# Reading a nanobody interface on a bacterial dehydratase

The target is 4a-hydroxytetrahydrobiopterin dehydratase from Piscirickettsia. The site lies near the start of its chain, along a helix and the stretch that follows, and the binder is a 113-residue nanobody. All structures and effects on binding here are computed, not measured.

Target sequence: MKLNQEHIQAALAKLPSWQQEGDKITRTIRFPLYLDGIRFVTQLAEHAEQVQHHPDLAIHWCNIKIDLSTHDVDGISQKDFDMAKYIESALAKVL

Starting nanobody: EVQLVESGGGVVQPGGSLRLSCVASRITLGDNVMAWYRQTPGNQRDWLATILTSGTTAYADSVKGRFTVSRDNAKNTVYLQMNSLRPEDTALYYCRDVSSGYWGQGTLVTVSS

Predicted starting complex, target first:
């Protein structure tokens, strides 16, 4: 479940908008309008509930930082990369 | 700071070959996972190839068999050998140090008849 560093780096290579920050992977998105970001977060939250894996989110006006980690393994797991892939697919529809 | 500099881009006819270079300063490339990407206007950067610290490589299906990533640790350089180039390979090509998150400035490849 917890991924080793080489696997994390190999998976991150396929996600150019994401970076590793300690025991988490992160992306920041600037939306054109404040409500575009809020609508996206709502859609993301619905998916997070469905799959029972919840990102940490920080909203600063039009900038949204998304952090993914898996606390029950104290690190980064495939669930985090699966969520990042979902986020990328969802962003492609609205940006 | 860390700096990655791509070079080797240019204009080439379909079926031709180019070798791109990515030279690093202030980091040792051999300790890091390195990757190549390309970008066309209005689109996100597409992943093309990865080279792990072990030397193991991986490729996107679109370039598998035509592109080869390699590393020369003595020159602190990563290469992308591009063969059998097609017009759809026209793009700005970037290297990335995945371990540190740094990007190069990009080098332009144009494939036209």
């Amino acid at each position: 479940m917890k991924l080793n560093q080489e696997h994390i780096q190999a998976a991150l290579a396929k996600l150019p908008s994401w970076q590793q920050e300690g025991d988490k992977i992160t992306r920041t998105i600037r939306f054109p309008l404040y409500l575009d970001g809020i609508r996206f977060v709502t859609q993301l939250a619905e998916h997070a509930e469905q799959v029972q894996h919840h990102p940490d989110l920080a909203i600063h006006w039009c900038n949204i930082k998304i952090d993914l980690s898996t606390h029950d393994v104290d690190g980064i797991s495939q669930k985090d990369f699966d969520m990042a892939k979902y986020i990328e697919s969802a962003l492609a529809k609205v940006l | 700071e860390v700096q990655l500099v791509e070079s080797g881009g240019g204009v080439v006819q379909p079926g031709g070959s180019l070798r791109l270079s990515c030279v690093a300063s202030r980091i040792t490339l051999g300790d890091n996972v390195m990757a190549w990407y390309r970008q066309t206007p209005g689109n996100q950067r597409d992943w093309l190839a990865t080279i792990l610290t072990s030397g193991t490589t991986a490729y996107a299906d679109s370039v598998k068999g035509r592109f080869t990533v390699s590393r020369d640790n003595a020159k602190n350089t990563v290469y992308l050998q591009m063969n059998s180039l097609r017009p759809e390979d026209t793009a700005l090509y970037y290297c990335r140090d995945v371990s540190s998150g740094y990007w190069g400035q990009g080098t332009l490849v144009t494939v036209s008849s």

Numbering is sequential along each chain rather than by an antibody scheme. Every residue named from Glu6 to Gln20 is the target's, and all higher numbers are the binder's.

At the start, the binder's Tyr37, Trp47, Thr50 and Val98 surround target Ala13. Val33 and Ser99 meet Gln9, Leu52 and Thr53 meet Glu6, and Arg96 hydrogen-bonds to the target backbone at Leu12 and Trp18. Each round mutates the running best and is compared with it.

## CDR3 and the end of the helix

In round 1, the predicted outcome of A35S/T50F/R96M/V98I is a large loss of binding. No reliable pose emerges. Methionine cannot donate Arg96's hydrogen bonds, and the other three mutations add bulk around target Ala13, so either change could be responsible.

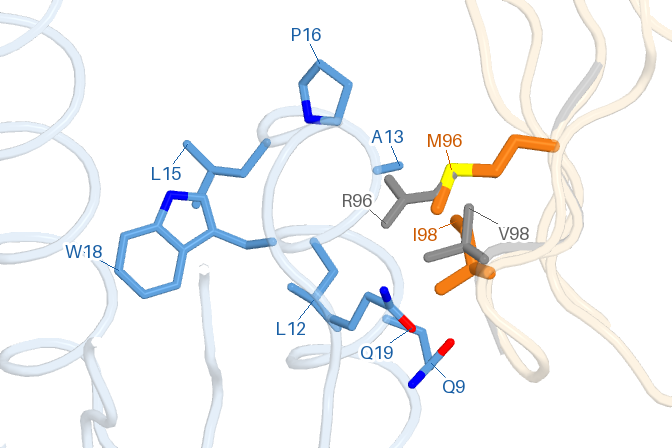
V98I and R96M are overlaid on the earlier pose near target Leu12, Ala13 and Trp18, with old side chains gray, new ones orange and target residues blue. Only one of the repeated predictions is pictured each time, with dashes for its possible hydrogen bonds; a bond that most other predictions lack is treated as absent in the text.

My read on G101N, in round 2, is a gain in predicted affinity. Gly101 only grazes target Gln19, whereas Asn101 rests against it and forms a hydrogen bond. Amides both donate and accept hydrogen bonds, which likely makes this a good pairing. Asn101 is carried forward.

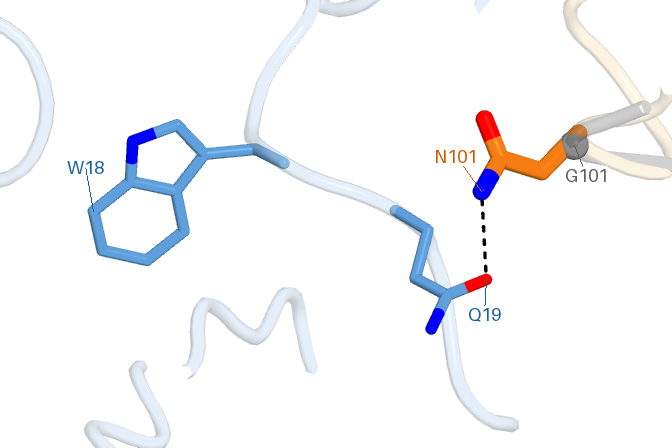
G101N is shown beside target Trp18 and Gln19.

## CDR2 and CDR3 along the helix

Round 3 brings A35Y/L52K/T53N/R96L, and predicted affinity worsens sharply. The binder can no longer be placed with confidence. Leucine cannot replace Arg96's bonds to the target backbone, and Tyr35 may crowd Ala13, though neither effect is isolated.

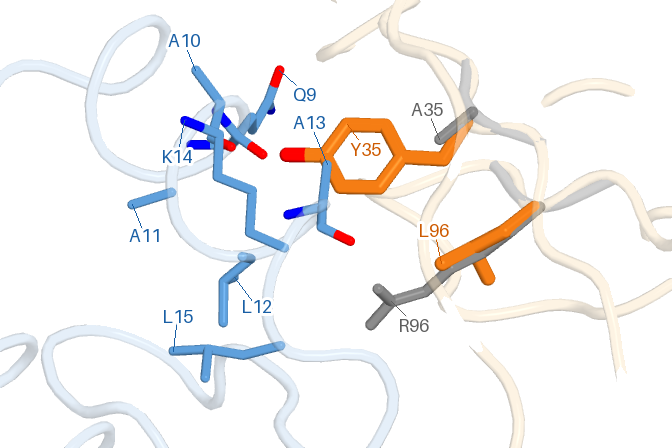
R96L and A35Y are overlaid on the earlier pose near target Leu12 and Ala13.

In round 4, the outcome of L52V is a loss of predicted binding. Leu52 lies against both Glu6 and Ala10 of the target, but the shorter valine reaches only Glu6. Binder Ser99 also switches from its side chain to its backbone in bonding to Gln9. Losing the nonpolar contact with Ala10 is a plausible cost.

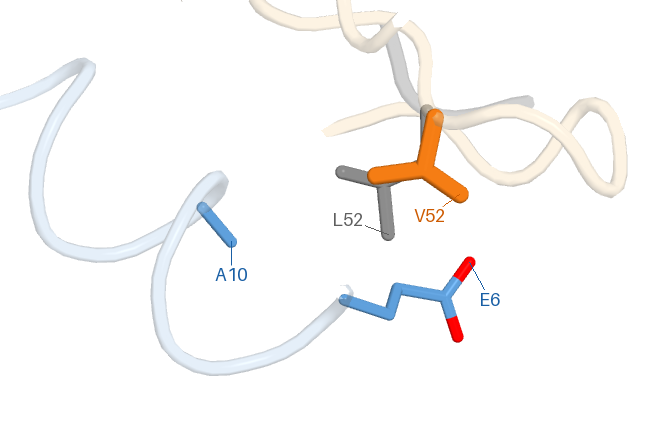
L52V is shown with target Glu6 and Ala10.

For round 5, I read T50I/T53S/R96N/S99G as a large loss in predicted affinity. The pose is uncertain. Asparagine is polar but probably too short to stand in for Arg96, and glycine removes the Ser99 hydroxyl that bonds to target Gln9.

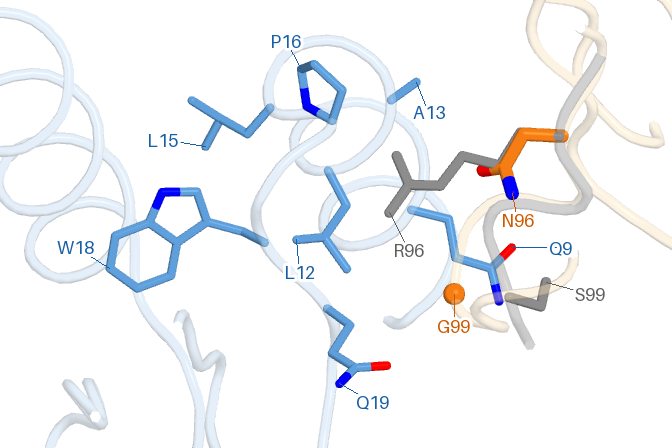
R96N and S99G are overlaid on the earlier pose near target Gln9, Leu12 and Trp18.

Round 6 brings L52Y, and computed affinity worsens greatly. Tyrosine keeps target Ala10 but loses Glu6, and binder Thr50 comes off Ala13, although Ser99 gains a backbone bond to Gln9. The ring may be too bulky for CDR2 to sit closely on the helix.

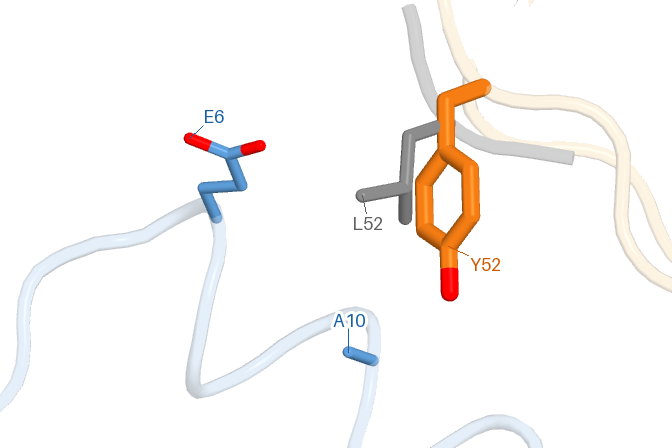
L52Y is shown with target Glu6 and Ala10.

## Around target Gln9 and Ala10

In round 7, the predicted outcome of A35I/S54Y/R96Y/S99T is a large loss of binding. There is no dependable pose to inspect. Tyrosine's single hydroxyl seems a poor substitute for arginine's several donors, and the larger residues at 35 and 54 may add crowding.

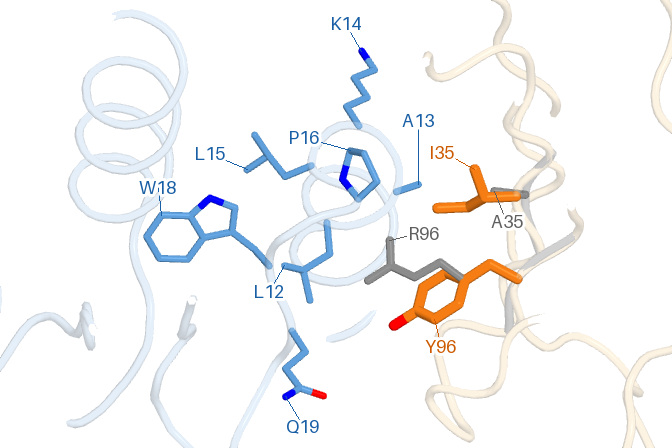
R96Y and A35I are overlaid on the earlier pose near target Leu12, Ala13 and Trp18.

My read on round 8, L29V/V33T/A58E/S99T, is a steep loss in modelled affinity. The pose shifts. Thr33 keeps valine's contact with target Gln9, but Thr99 only brushes that residue, losing serine's hydrogen bond. Glu58 just reaches Ala10, and position 29 stays out of steady contact. No single mutation can be blamed.

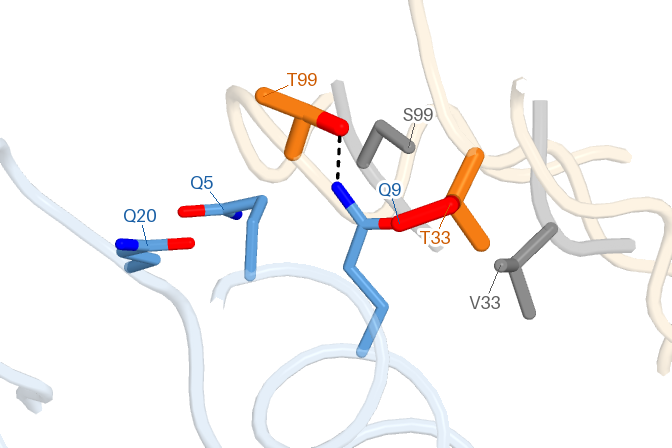
S99T and V33T are shown with target Gln5, Gln9 and Gln20.

Round 9 brings V33I/S54L/R96V/S99T, and predicted affinity falls sharply. No convincing pose is found. Valine's side chain offers the target backbone no hydrogen bonds at position 96, while both partners of Gln9 at 33 and 99 grow larger.

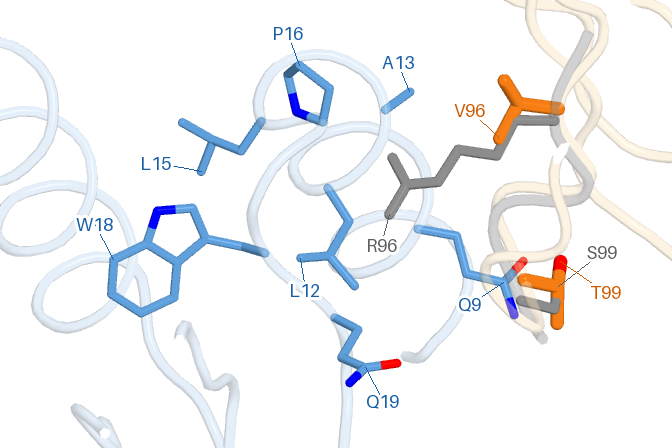
R96V and S99T are overlaid on the earlier pose near target Gln9, Leu12 and Trp18.

In round 10, the outcome of A58E alone is a large loss of predicted binding. Ala58 has no lasting target contact, yet glutamate leaves the binder without a reliable pose. The contacts do not explain this.

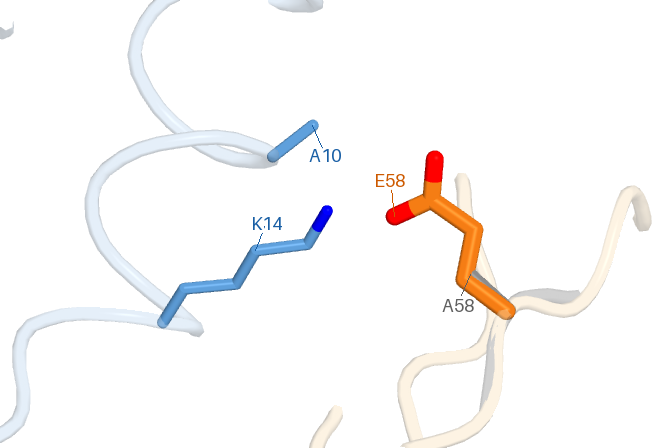
A58E is overlaid on the earlier pose near target Ala10 and Lys14.

For round 11, I read S99T as no real difference in predicted affinity. Threonine keeps a hydroxyl and the hydrogen bond to target Gln9, and adds some packing there. By itself, then, it does not account for rounds 7 to 9. The running best retains Ser99.

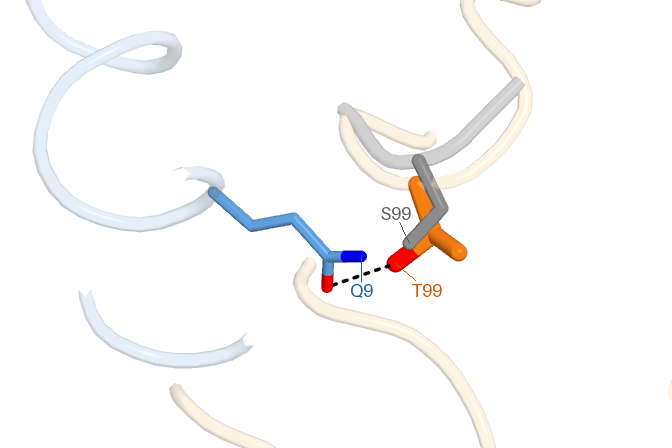
S99T is shown with target Gln9.

## The CDR loops across the site

Round 12 brings L52I/T53N/R96W/S99R, and expected affinity worsens greatly. The binder's placement is unresolved. A rigid tryptophan probably cannot reproduce Arg96's bonds to target Leu12 and Trp18, and an arginine at 99 does not compensate in this combination.

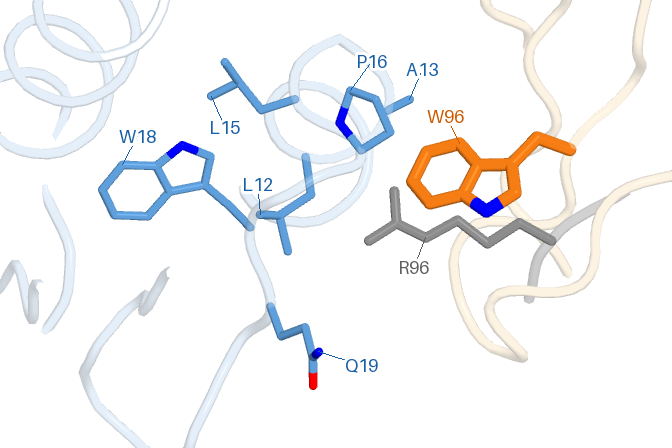
R96W is shown with target Leu12, Pro16 and Trp18.

In round 13, the predicted outcome of L52H is a large loss of binding. Like tyrosine, histidine keeps target Ala10, loses Glu6 and costs binder Thr50 its contact with Ala13. Taken with valine, the two rings suggest that this position needs leucine's reach and flexible aliphatic shape.

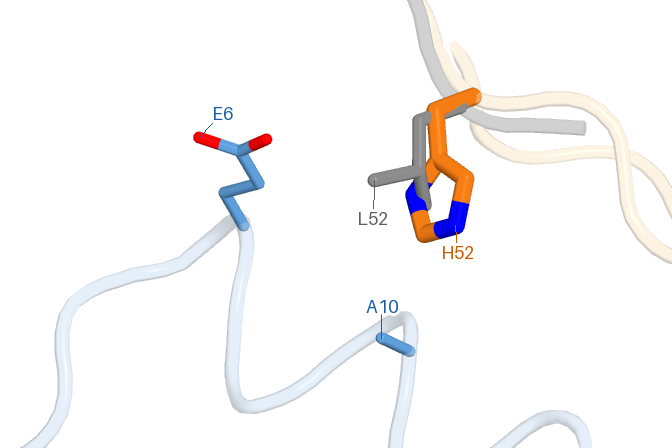
L52H is shown with target Glu6 and Ala10.

My read on T56R, in round 14, is no real difference in computed affinity. Neither threonine nor arginine makes steady contact with the target here, which fits the result. The running best keeps Thr56.

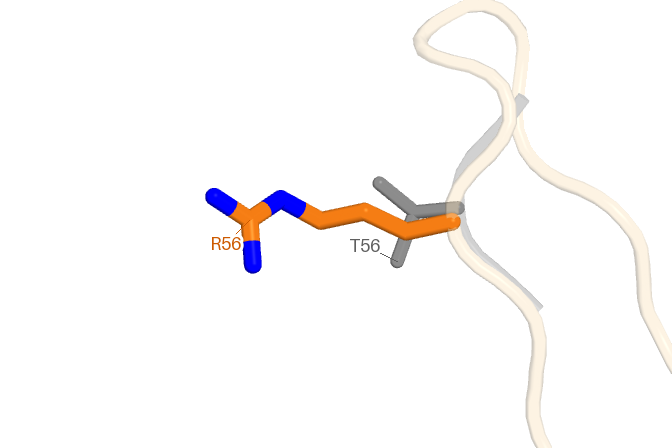
T56R is shown with no target residue close enough to draw.

Round 15 brings T53S/R96S/S99L/N101G, and predicted affinity drops steeply. No trustworthy pose remains. The side chains that hydrogen-bond to target Gln9, Gln19 and the Leu12 and Trp18 backbone all go at once, which probably leaves CDR3 with little to orient it.

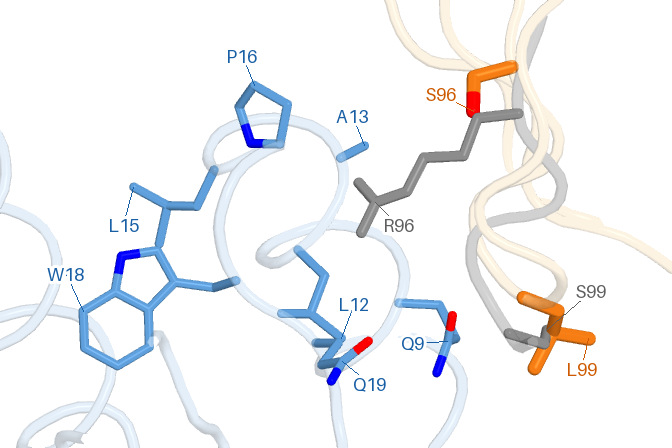
R96S and S99L are overlaid on the earlier pose near target Gln9, Leu12 and Trp18.

In round 16, the outcome of V33S/V98M/S99Q/N101Y is a large loss of predicted binding. Ser33 adds a hydrogen bond to target Gln9, Gln99 keeps one, and Met98 touches the same residues as valine. Tyr101 trades the bond to Gln19 for one to the Gln20 backbone, while lying against Leu12, Gln19 and Gln20.

Elsewhere, binder Ser54 gains a bond to Glu6, and Arg96 exchanges the Leu12 backbone for that of Pro16. Bulkier CDR3 residues may be displacing the arginine, but the contacts give no clear explanation. A longer contact list need not mean a better interface.

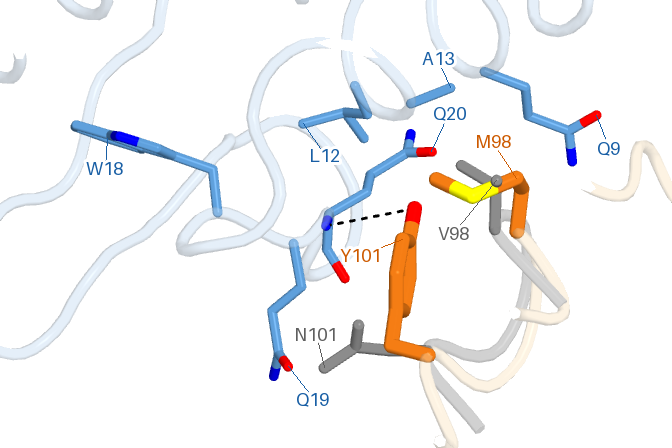
V98M and N101Y are shown with target Leu12, Ala13, Gln19 and Gln20.

For round 17, I read D31K/V33T/T56R/A58E as a gain in predicted affinity. Two positions without steady contacts now form salt bridges, Arg56 with target Glu6 and Glu58 with target Lys14. Binder Ser54 also gains a hydrogen bond to Glu6. Thr33 lies against Gln9 as valine does, and position 31 still has no regular partner.

Matching charges along the helix plausibly helps, but context matters: alone, T56R is neutral and A58E is strongly unfavorable. The two may support each other, or depend on the mutations at 31 and 33. All four are carried forward.

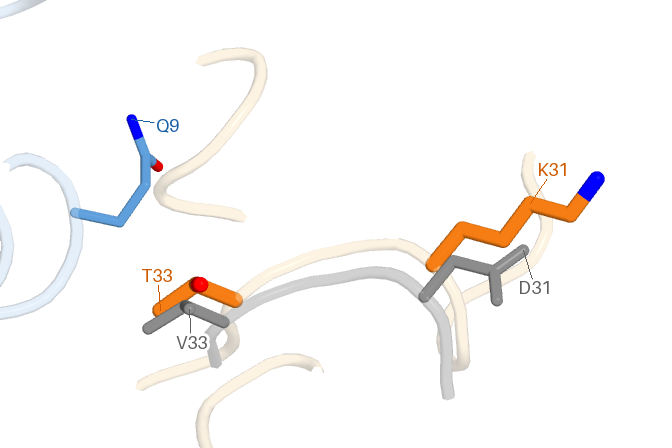
V33T and D31K are shown with target Gln9.

## The whole interface

The overall best is the round 17 design, which carries D31K/V33T/T56R/A58E/G101N. It is predicted to bind far better than the start, and its interface is modelled with confidence.

Final nanobody: EVQLVESGGGVVQPGGSLRLSCVASRITLGKNTMAWYRQTPGNQRDWLATILTSGRTEYADSVKGRFTVSRDNAKNTVYLQMNSLRPEDTALYYCRDVSSNYWGQGTLVTVSS

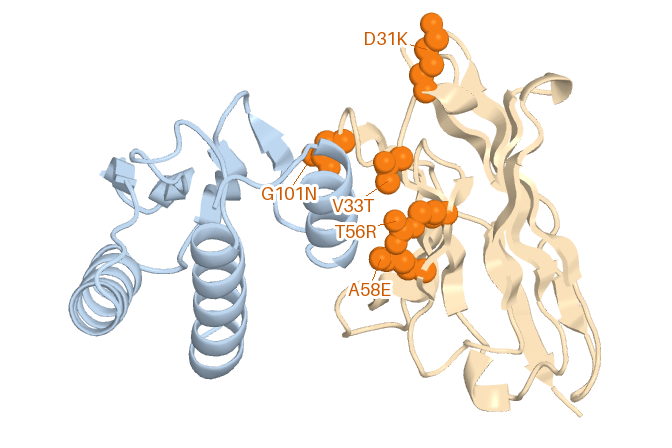
The final complex is shown with the target pale blue, the binder pale orange and the side chains that differ from the start as orange spheres.

The predictions favor close packing around target Ala13 and Pro16, supplied by the binder's aromatic Tyr37, Trp47 and Trp103 and its compact Thr50 and Val98, though none is tested singly. They also favor arginine at 96, whose long side chain carries hydrogen-bond donors to the target backbone. Every variant lacking it loses a reliable pose, although each has other mutations too.

Around that core, the preferred binder residues are leucine at 52 to span Glu6 and Ala10, a small hydroxyl side chain at 99 and valine or threonine at 33 for Gln9, and asparagine at 101 for Gln19. Arg56 and Glu58 complement the charges of Glu6 and Lys14 when introduced with Lys31 and Thr33. The predictions argue against shortening Leu52 or giving it a ring, adding Glu58 alone, replacing Arg96 and, more tentatively, enlarging several CDR3 side chains at once.